# Stepwise changes to a nanobody designed against acetolactate synthase

Target, acetolactate synthase from Roseobacteraceae: MCAAMLLLASPLAAAEVPSGQEVVLHEVLVDAQETVTWLRFRFLTPQIAAGATQVSFDVAGQDMLHLCETVALPYIDEYTLSGDKVVISFMDRITEFGQPDPDAVQYFESFRPENGVCMWDEF

Starting nanobody (VHH), numbered sequentially rather than by an antibody scheme: QLQLVESGGGLVQAGGSLRLSCTASGSAIYMGWFRQGPGKEREFVAVIYTGTGSTYYVDSVKGRFTISRDNAKNTLYLQMNSLKSEDTAVYYCAALMYQGGERHIYWGKGTRVTVSS

Predicted complex (target, then binder):
Amino acid sequence: MCAAMLLLASPLAAAEVPSGQEVVLHEVLVDAQETVTWLRFRFLTPQIAAGATQVSFDVAGQDMLHLCETVALPYIDEYTLSGDKVVISFMDRITEFGQPDPDAVQYFESFRPENGVCMWDEF
Amino acid sequence: QLQLVESGGGLVQAGGSLRLSCTASGSAIYMGWFRQGPGKEREFVAVIYTGTGSTYYVDSVKGRFTISRDNAKNTLYLQMNSLKSEDTAVYYCAALMYQGGERHIYWGKGTRVTVSS
């Protein structure tokens, strides 16, 4: 069983994203697995909740890439984190990592960090 | 449906320069250039993230190629300097976006660059 190292984010003003939705960094995890280390940035984003005004994954995908470059990469540099992948996660309510919550809406994407750019893995 | 049209390819002597252009019918999250040399698989060359303007290049072209974008013309450029015979390839413009809940890459038809020694 691999142990994740929890690094709590300091309370910050809401990050700005292309969609304009509310985004608050909830926690940062170093998820070290046998062959890969994921740096997980988990954001609270109430507007992805199901309903008439839901921010869709297509819209949120642009926000996630933006946060990878404007929040995650600077955070990794500031705290000298090491990892192979960056994971940006959105949740419409606070959830515990690794525990299913059938009532929560969650989106996520992974990126490979490359000298100040978050690249899709397929590149 | 996003459409991409490349131009600017041609025959050039080693050490020379070319500028490739790609006109897009819309905008995307990333825009970039890939190339496919004779008998080779398509490979990444350069990308620009349209939101921040951040750029990334494959090592073999770093310092010689410059990717840029003219937002007013909705046009992507690749300035290629100090060309080498190994840069001979068909160059493809690519645009990356989310559509229908998935990552999608739109490709142009390509423009041929031949570098003679």
């Amino acid at each position: 069983m691999c142990a994740a190292m929890l690094l709590l984010a300091s309370p910050l003003a809401a990050a700005e994203v292309p969609s304009g939705q509310e985004v608050v960094l909830h926690e940062v995890l170093v998820d070290a697995q046998e062959t890969v280390t994921w740096l997980r940035f988990r954001f609270l984003t109430p507007q992805i909740a199901a309903g008439a005004t839901q921010v869709s994954f297509d819209v949120a995908g642009q926000d996630m890439l933006h946060l990878c470059e404007t929040v995650a990469l600077p955070y990794i540099d500031e705290y000298t984190l090491s990892g192979d992948k960056v994971v940006i996660s959105f949740m419409d309510r606070i959830t515990e990592f690794g525990q299913p919550d059938p009532d929560a809406v969650q989106y996520f994407e992974s990126f490979r960090p490359e000298n100040g750019v978050c690249m899709w893995d397929e590149f | 449906q996003l459409q991409l049209v490349e131009s600017g390819g041609g025959l050039v002597q080693a050490g020379g320069s070319l500028r490739l252009s790609c006109t897009a019918s819309g905008s995307a999250i990333y825009m970039g250039w890939f190339r496919q040399g004779p008998g080779k698989e398509r490979e990444f060359v350069a990308v620009i993230y349209t939101g921040t303007g951040s750029t990334y290049y494959v090592d073999s072209v770093k310092g010689r190629f410059t990717i840029s974008r003219d937002n007013a013309k909705n046009t992507l450029y690749l300035q290629m300097n100090s060309l080498k015979s190994e840069d001979t390839a068909v160059y493809y413009c690519a645009a990356l976006m989310y559509q229908g809940g998935e990552r999608h890459i739109y490709w142009g038809k390509g423009t041929r660059v031949t570098v003679s020694s």

All structures and binding outcomes described here were predicted by computer, not measured.

## 1. Ile29→Pro and Tyr30→Asp

Per the model, the binder changes Ile29→Pro and Tyr30→Asp probably lowered affinity. Ile29 had rested against target Gln62, and Tyr30 against target Leu65 and Phe123. The candidate could not be placed reliably, so its contacts were unknown. A carboxylate beside hydrophobic residues or a proline-constrained backbone could each have been responsible. The starting design remained the template for further changes.

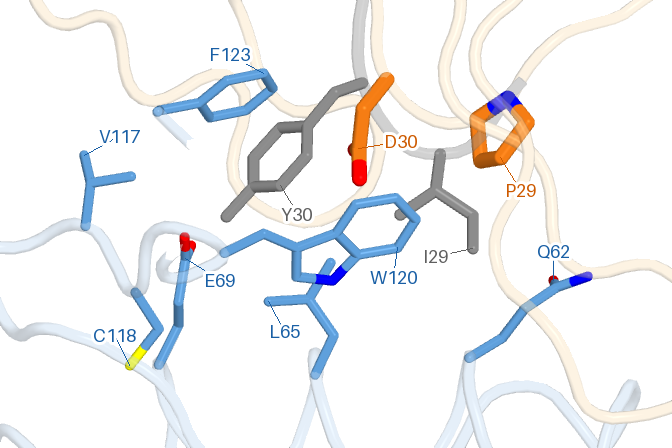
Ile29→Pro and Tyr30→Asp overlaid on the template's pose, with old side chains in gray, new ones in orange and target residues, including Gln62, Leu65 and Phe123, in blue. The close-ups each come from a single predicted structure, whose polar contacts are dashed; only those that persist from model to model count as bonds in the text.

## 2. Tyr98→Lys

Relative to the template, Tyr98→Lys greatly reduced predicted binding. The tyrosine had lain against target Phe57, Asp58, Gly61 and Trp120 and hydrogen-bonded to Glu109; with lysine, no dependable binding mode emerged. A positive charge apparently could not replace the aromatic ring, despite the acidic neighbors. Tyr98 was retained.

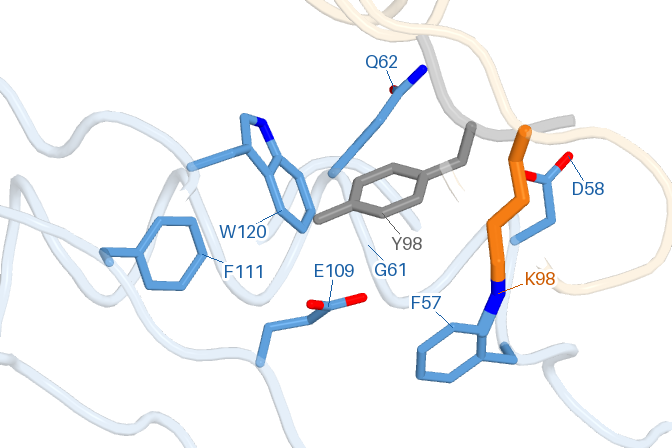
Tyr98→Lys among target Phe57, Asp58, Glu109 and Trp120.

## 3. Ile29→Val and Tyr49→Ser

With Ile29→Val and Tyr49→Ser in place, the target was predicted to be engaged better than by the template. Val29 kept the contact with target Gln62 and also reached Leu65 and Trp120. Tyr49 had leaned on target Leu65 and Glu69, whereas Ser49 hydrogen-bonded to Glu69, against which binder Thr52 now also packed. The smaller side chains may have allowed a closer fit to this target helix. Both changes were carried forward.

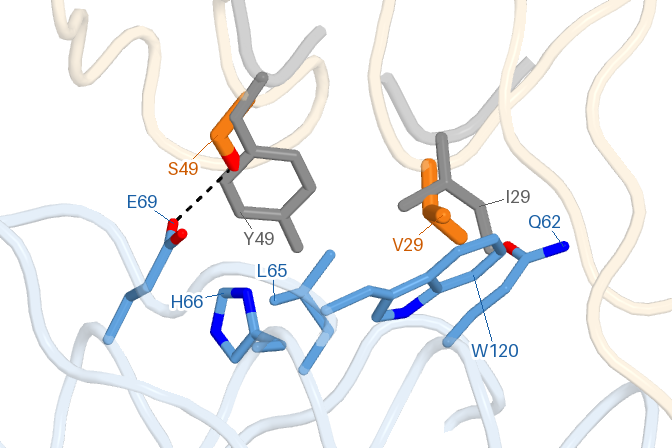
Ile29→Val and Tyr49→Ser with target Gln62, Leu65, Glu69 and Trp120.

## 4. Arg103→Gln

According to the model, Arg103→Gln probably lowered affinity sharply. Arg103 had formed salt bridges with target Glu109 and Glu122, hydrogen-bonded to the Ser110 backbone and lain against Trp120. The candidate's placement was too uncertain to interpret. Glutamine, being shorter, neutral and polar, plausibly offered neither charge pairing nor a good hydrophobic surface for the tryptophan. The change was discarded.

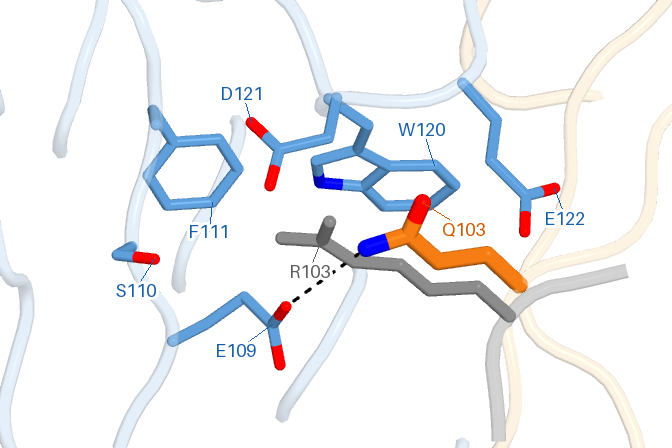
Arg103→Gln near target Glu109, Ser110, Trp120 and Glu122.

## 5. Glu102→Lys and Arg103→Met

The effect of Glu102→Lys with Arg103→Met was to improve predicted binding over the template. Met103 retained only the packing against target Trp120, and Lys102, like the glutamate before it, merely grazed target Asp58. Binder Val47 and Ser54 gained contacts with target Phe123 and Val117, respectively. Binder Val29 parted from target Trp120, and the hydrogen bonds from binder Tyr56 to target Glu114 and from binder Tyr98 to Trp120 disappeared.

These contacts did not readily explain the gain, although the charge reversal at 102 may have suited the acidic target surface. The candidate became the template.

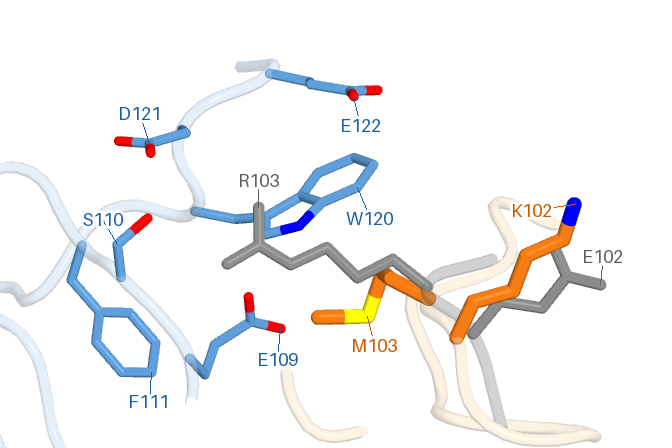
Glu102→Lys and Arg103→Met with target Glu109, Trp120 and Glu122.

## 6. Leu96→Gly and Met103→Arg

With Leu96→Gly and Met103→Arg, modelled engagement of the target was better than with the template. The restored arginine recovered its salt bridges to target Glu109 and Glu122 and its bond to the Ser110 backbone. Gly96 gave up most of leucine's contact with target Trp120 and Phe123. Binder Val29 returned to Trp120, and binder Tyr56 regained its bond to target Glu114 and reached Asn115, while binder Ser54 left target Val117.

Renewed charge pairing, extra room for the target's aromatic rings, or both could have helped. Both changes were adopted, and Lys102 stayed.

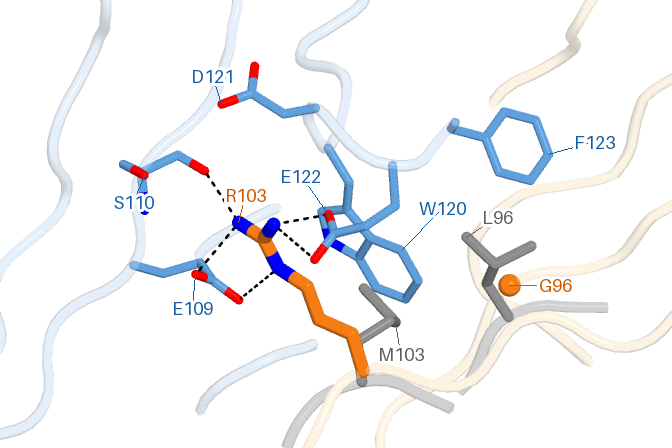
Leu96→Gly and Met103→Arg beside target Glu109, Trp120, Glu122 and Phe123.

## 7. Tyr98→His and His104→Phe

The model indicated that Tyr98→His with His104→Phe probably weakened affinity greatly. His98 preserved most of tyrosine's contacts, including the hydrogen bond to target Glu109, but lost the contact with Gln62 and the bond to Trp120. Binder Val29 also separated from target Leu65. Position 104 only skimmed Trp120 before and after, which suggested, without proving, that the smaller ring at 98 was the problem. Neither change was kept.

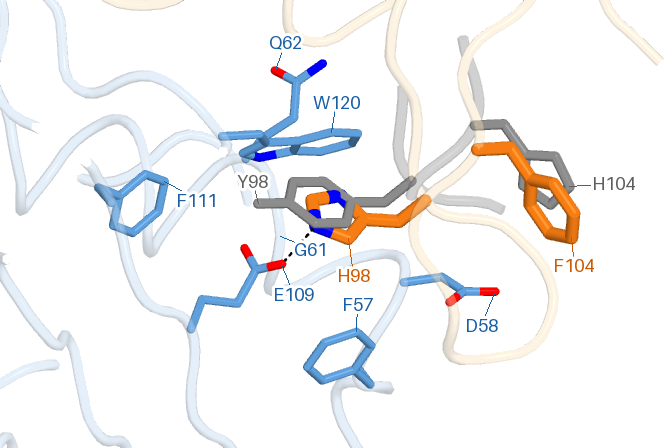
Tyr98→His and His104→Phe with target Phe57, Gln62, Glu109 and Trp120.

## 8. Tyr98→Val and Gln99→Ser

Compared with the template, Tyr98→Val with Gln99→Ser cut predicted binding severely. Val98 still met target Phe57, Asp58 and Trp120, but fell short of Gly61, Gln62 and Glu109 and could make no side-chain hydrogen bonds. Position 99 stayed at the fringe of target Asp58, and binder Arg103 lost its packing against target Glu122. The loss of tyrosine's reach and hydroxyl seemed the likeliest cause. The template stood.

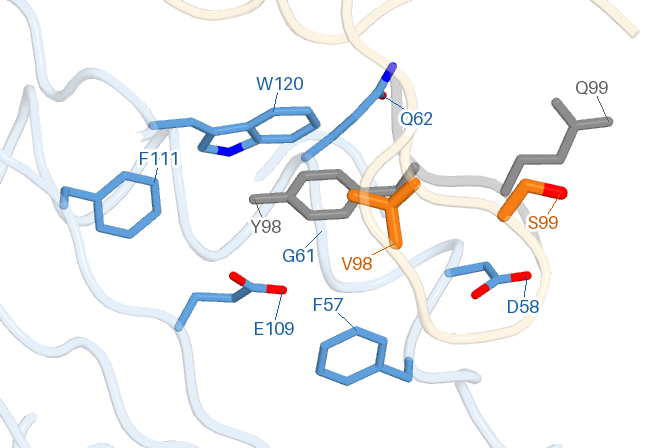
Tyr98→Val and Gln99→Ser near target Phe57, Asp58, Glu109 and Trp120.

## 9. Tyr56→Arg and Gly101→Ser

Carrying Tyr56→Arg and Gly101→Ser, the binder was predicted to engage the target far worse than the template did. Arg56 replaced a hydrogen bond to target Glu114 with a salt bridge, but lost Asn115 and Met119. Ser101 touched target Phe57, while the backbone bonds from binder positions 100 and 101 to target Asp58 vanished. Binder Phe44 and Ser54 also lost their contacts with target Met119 and Gly116, respectively. The salt bridge apparently could not offset poorer packing and a disturbed glycine-rich loop, and the candidate was dropped.

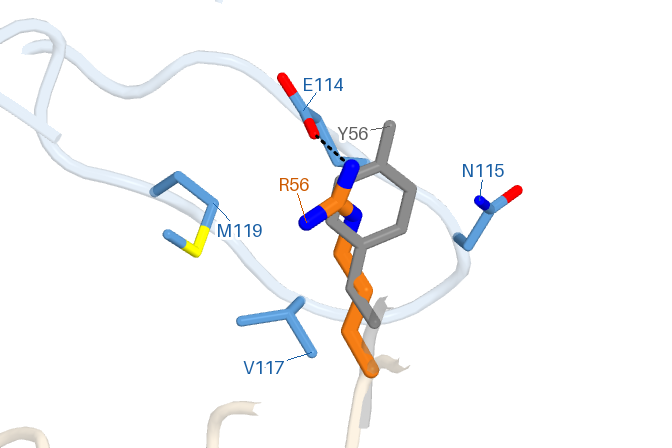
Tyr56→Arg beside target Glu114, Asn115, Val117 and Met119.

## 10. Ser54→Tyr and Lys102→Tyr

Per the model, Ser54→Tyr with Lys102→Tyr probably left affinity about the same. Position 54 exchanged a hydrogen bond to the target Gly116 backbone for packing against Glu69, perhaps an even trade. Position 102 remained marginal to target Asp58. Both sites seemed to tolerate a large ring, but the template was not replaced.

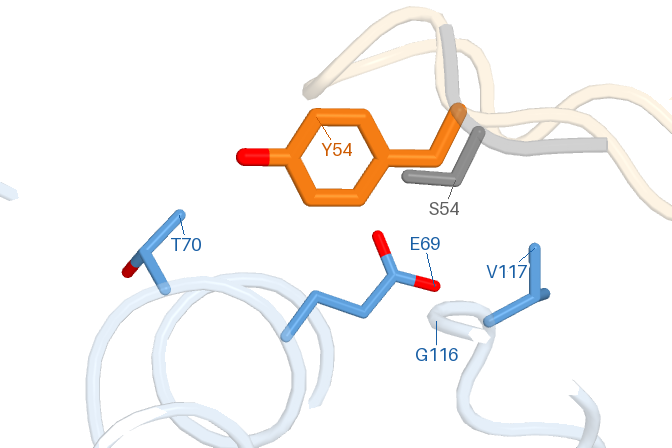
Ser54→Tyr with target Glu69, Thr70, Gly116 and Val117.

## 11. Ser49→Gly and Tyr56→Thr

Together, Ser49→Gly and Tyr56→Thr reduced computed binding relative to the template. Lacking a hydroxyl, Gly49 lost the hydrogen bond to target Glu69. Thr56 still touched target Glu114 and Val117, but bonded to Asn115 instead of Glu114 and no longer reached Met119. Binder Arg103 stopped packing against target Glu122. Either shortened side chain could have accounted for the decline, and neither was kept.

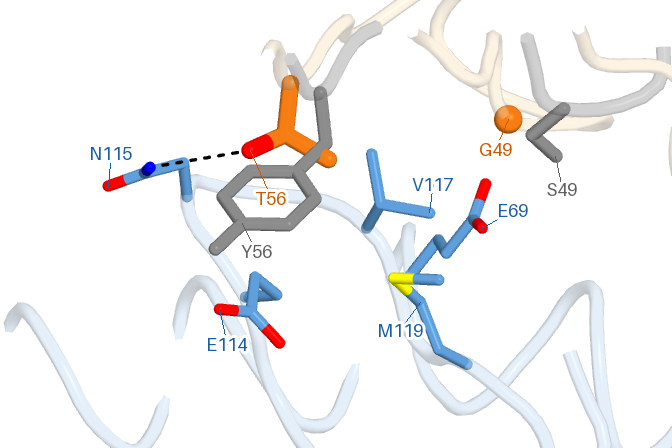
Ser49→Gly and Tyr56→Thr near target Glu69, Glu114, Asn115 and Met119.

## 12. Tyr56→Asn and Tyr98→Val

With Tyr56→Asn and Tyr98→Val in place, predicted engagement was far poorer than the template's. Asn56 bonded to target Asn115 and touched Val117, but lost Glu114 and Met119. Val98 again lacked tyrosine's hydrogen bonds to target Glu109 and Trp120. Binder Ser54 lost its bond to target Gly116, and binder Arg103 its packing against target Glu122. The result fitted a preference for both tyrosines without separating their contributions. Both were retained.

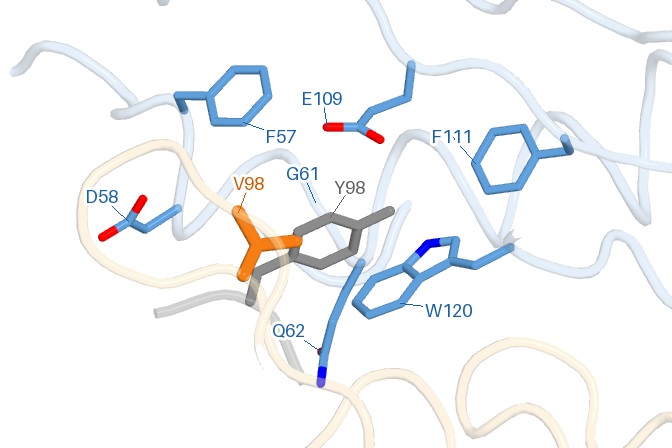
Tyr98→Val among target Phe57, Asp58, Glu109 and Trp120.

## 13. Met31→Val and Arg103→Val

In the model, Met31→Val with Arg103→Val probably caused a large drop in affinity. Val103 lay against target Trp120 and Glu122, but had neither arginine's salt bridges nor its bond to Ser110. Position 31 hardly contacted target Phe123 in either form. Binder Tyr30 gained contact with target Val117 and lost a bond to the Trp120 backbone. The missing polar interactions may have mattered, though methionine's earlier showing suggested that valine's short, branched shape or the change at 31 also contributed. The candidate was set aside.

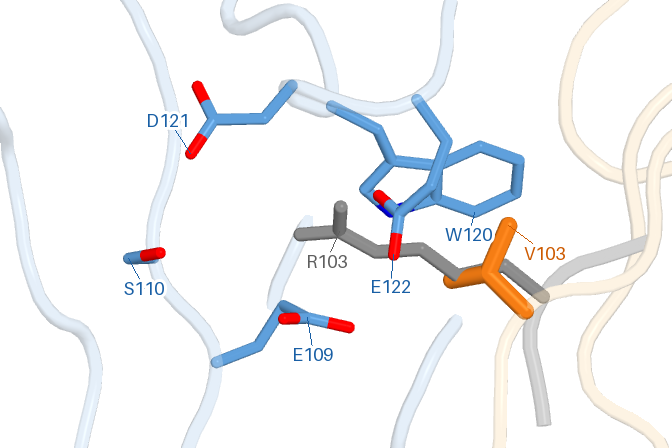
Arg103→Val with target Glu109, Ser110, Trp120 and Glu122.

## 14. Gly96→Gln and Met97→Ile

The Gly96→Gln and Met97→Ile candidate strongly reduced predicted binding relative to the template. Gln96 pressed against target Trp120 and Phe123, which glycine had only brushed, while position 97 remained peripheral to Trp120. However, binder Tyr30 lost its bond to the Trp120 backbone, and binder Arg103 and Ile105 lost packing against target Glu122 and Phe123, respectively. A bulky polar group at 96 may have displaced better interactions, although an effect of Ile97 could not be excluded. The template was unchanged.

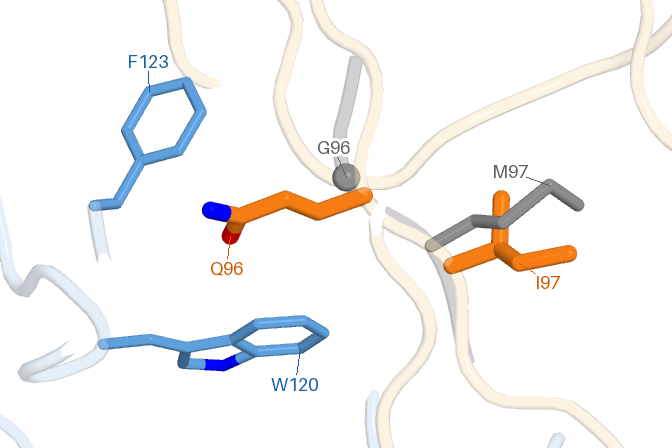
Gly96→Gln and Met97→Ile beside target Trp120 and Phe123.

## 15. Tyr30→Val

With Tyr30→Val, the target was predicted to be engaged about as well as by the template. Valine kept the contacts with target Trp120 and Phe123, but surrendered those with Leu65, Cys118 and Met119, along with hydrogen bonds to the Cys118 and Trp120 backbone. Binder Arg103 also lost packing against target Glu122. Tyrosine's extra interactions thus seemed to bring little net benefit, but Tyr30 remained in the template.

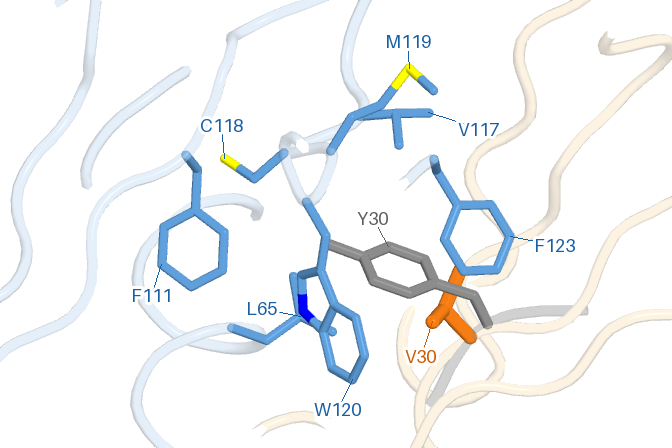
Tyr30→Val near target Leu65, Cys118, Trp120 and Phe123.

## 16. Tyr30→Leu

According to the model, Tyr30→Leu probably boosted affinity. Like valine, leucine gave up the hydrogen bonds to the target backbone, and binder Arg103 again lost packing against target Glu122. Unlike valine, it reached target Leu65 as well as Trp120 and Phe123. Leucine plausibly spanned this hydrophobic patch without the cost of burying a hydroxyl. The change entered the template.

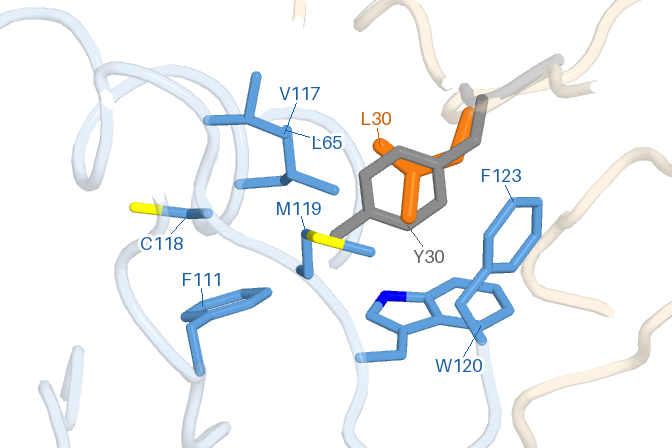
Tyr30→Leu among target Leu65, Met119, Trp120 and Phe123.

## 17. His104→Lys and Ile105→Arg

Relative to the template, His104→Lys with Ile105→Arg did essentially nothing to predicted binding. Position 104 stayed at the edge of target Trp120. Ile105 had contacted target Trp120, Glu122 and Phe123, whereas Arg105 touched Phe123 and hydrogen-bonded to the Glu122 backbone. The new bond may have balanced the lost packing. Neither change was adopted.

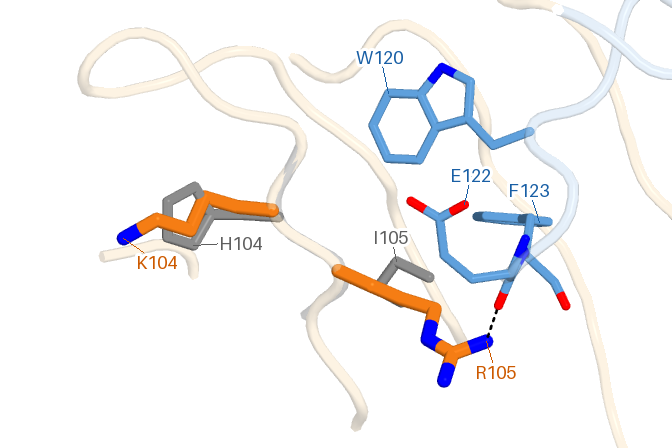
His104→Lys and Ile105→Arg with target Trp120, Glu122 and Phe123.

## Final design and the target's preferences

Candidate 16 was the best overall, with a confidently modelled interface and far better predicted binding than the starting design. It carried Ile29→Val, Tyr30→Leu, Tyr49→Ser, Leu96→Gly and Glu102→Lys.

Final sequence: QLQLVESGGGLVQAGGSLRLSCTASGSAVLMGWFRQGPGKEREFVAVISTGTGSTYYVDSVKGRFTISRDNAKNTLYLQMNSLKSEDTAVYYCAAGMYQGGKRHIYWGKGTRVTVSS

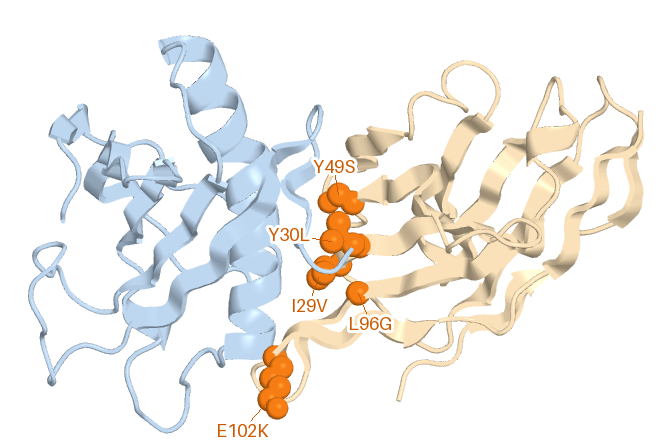
The final complex, with the target in pale blue, the binder in pale orange and side chains that differ from the start as orange spheres.

The predictions favored a binder that surrounded target Leu65, Trp120 and Phe123 with hydrophobic side chains and supplied polar partners to the nearby acidic residues. Binder position 98 called for tyrosine, whose ring packed broadly while the residue hydrogen-bonded to target Glu109 and Trp120. Tyrosine was also favored at 56, spanning target Glu114 and Met119, although it was never changed alone. Position 103 suited a long side chain lying against target Trp120: arginine added salt bridges to Glu109 and Glu122, while methionine was accepted alongside binder Lys102. Leucine was the best residue tried at 30.

On the evidence of paired changes, the predictions also favored compact binder residues: Val29 for packing, Ser49 for its bond to target Glu69, Gly96 beside the target's aromatic rings, and Gly101 for its backbone bond to target Asp58. Binder positions 54, 102, 104 and 105 appeared more permissive. The predictions argued against replacing Tyr98 or Tyr56, placing glutamine or valine at 103, and combining Pro29 with Asp30 or Gln96 with Ile97.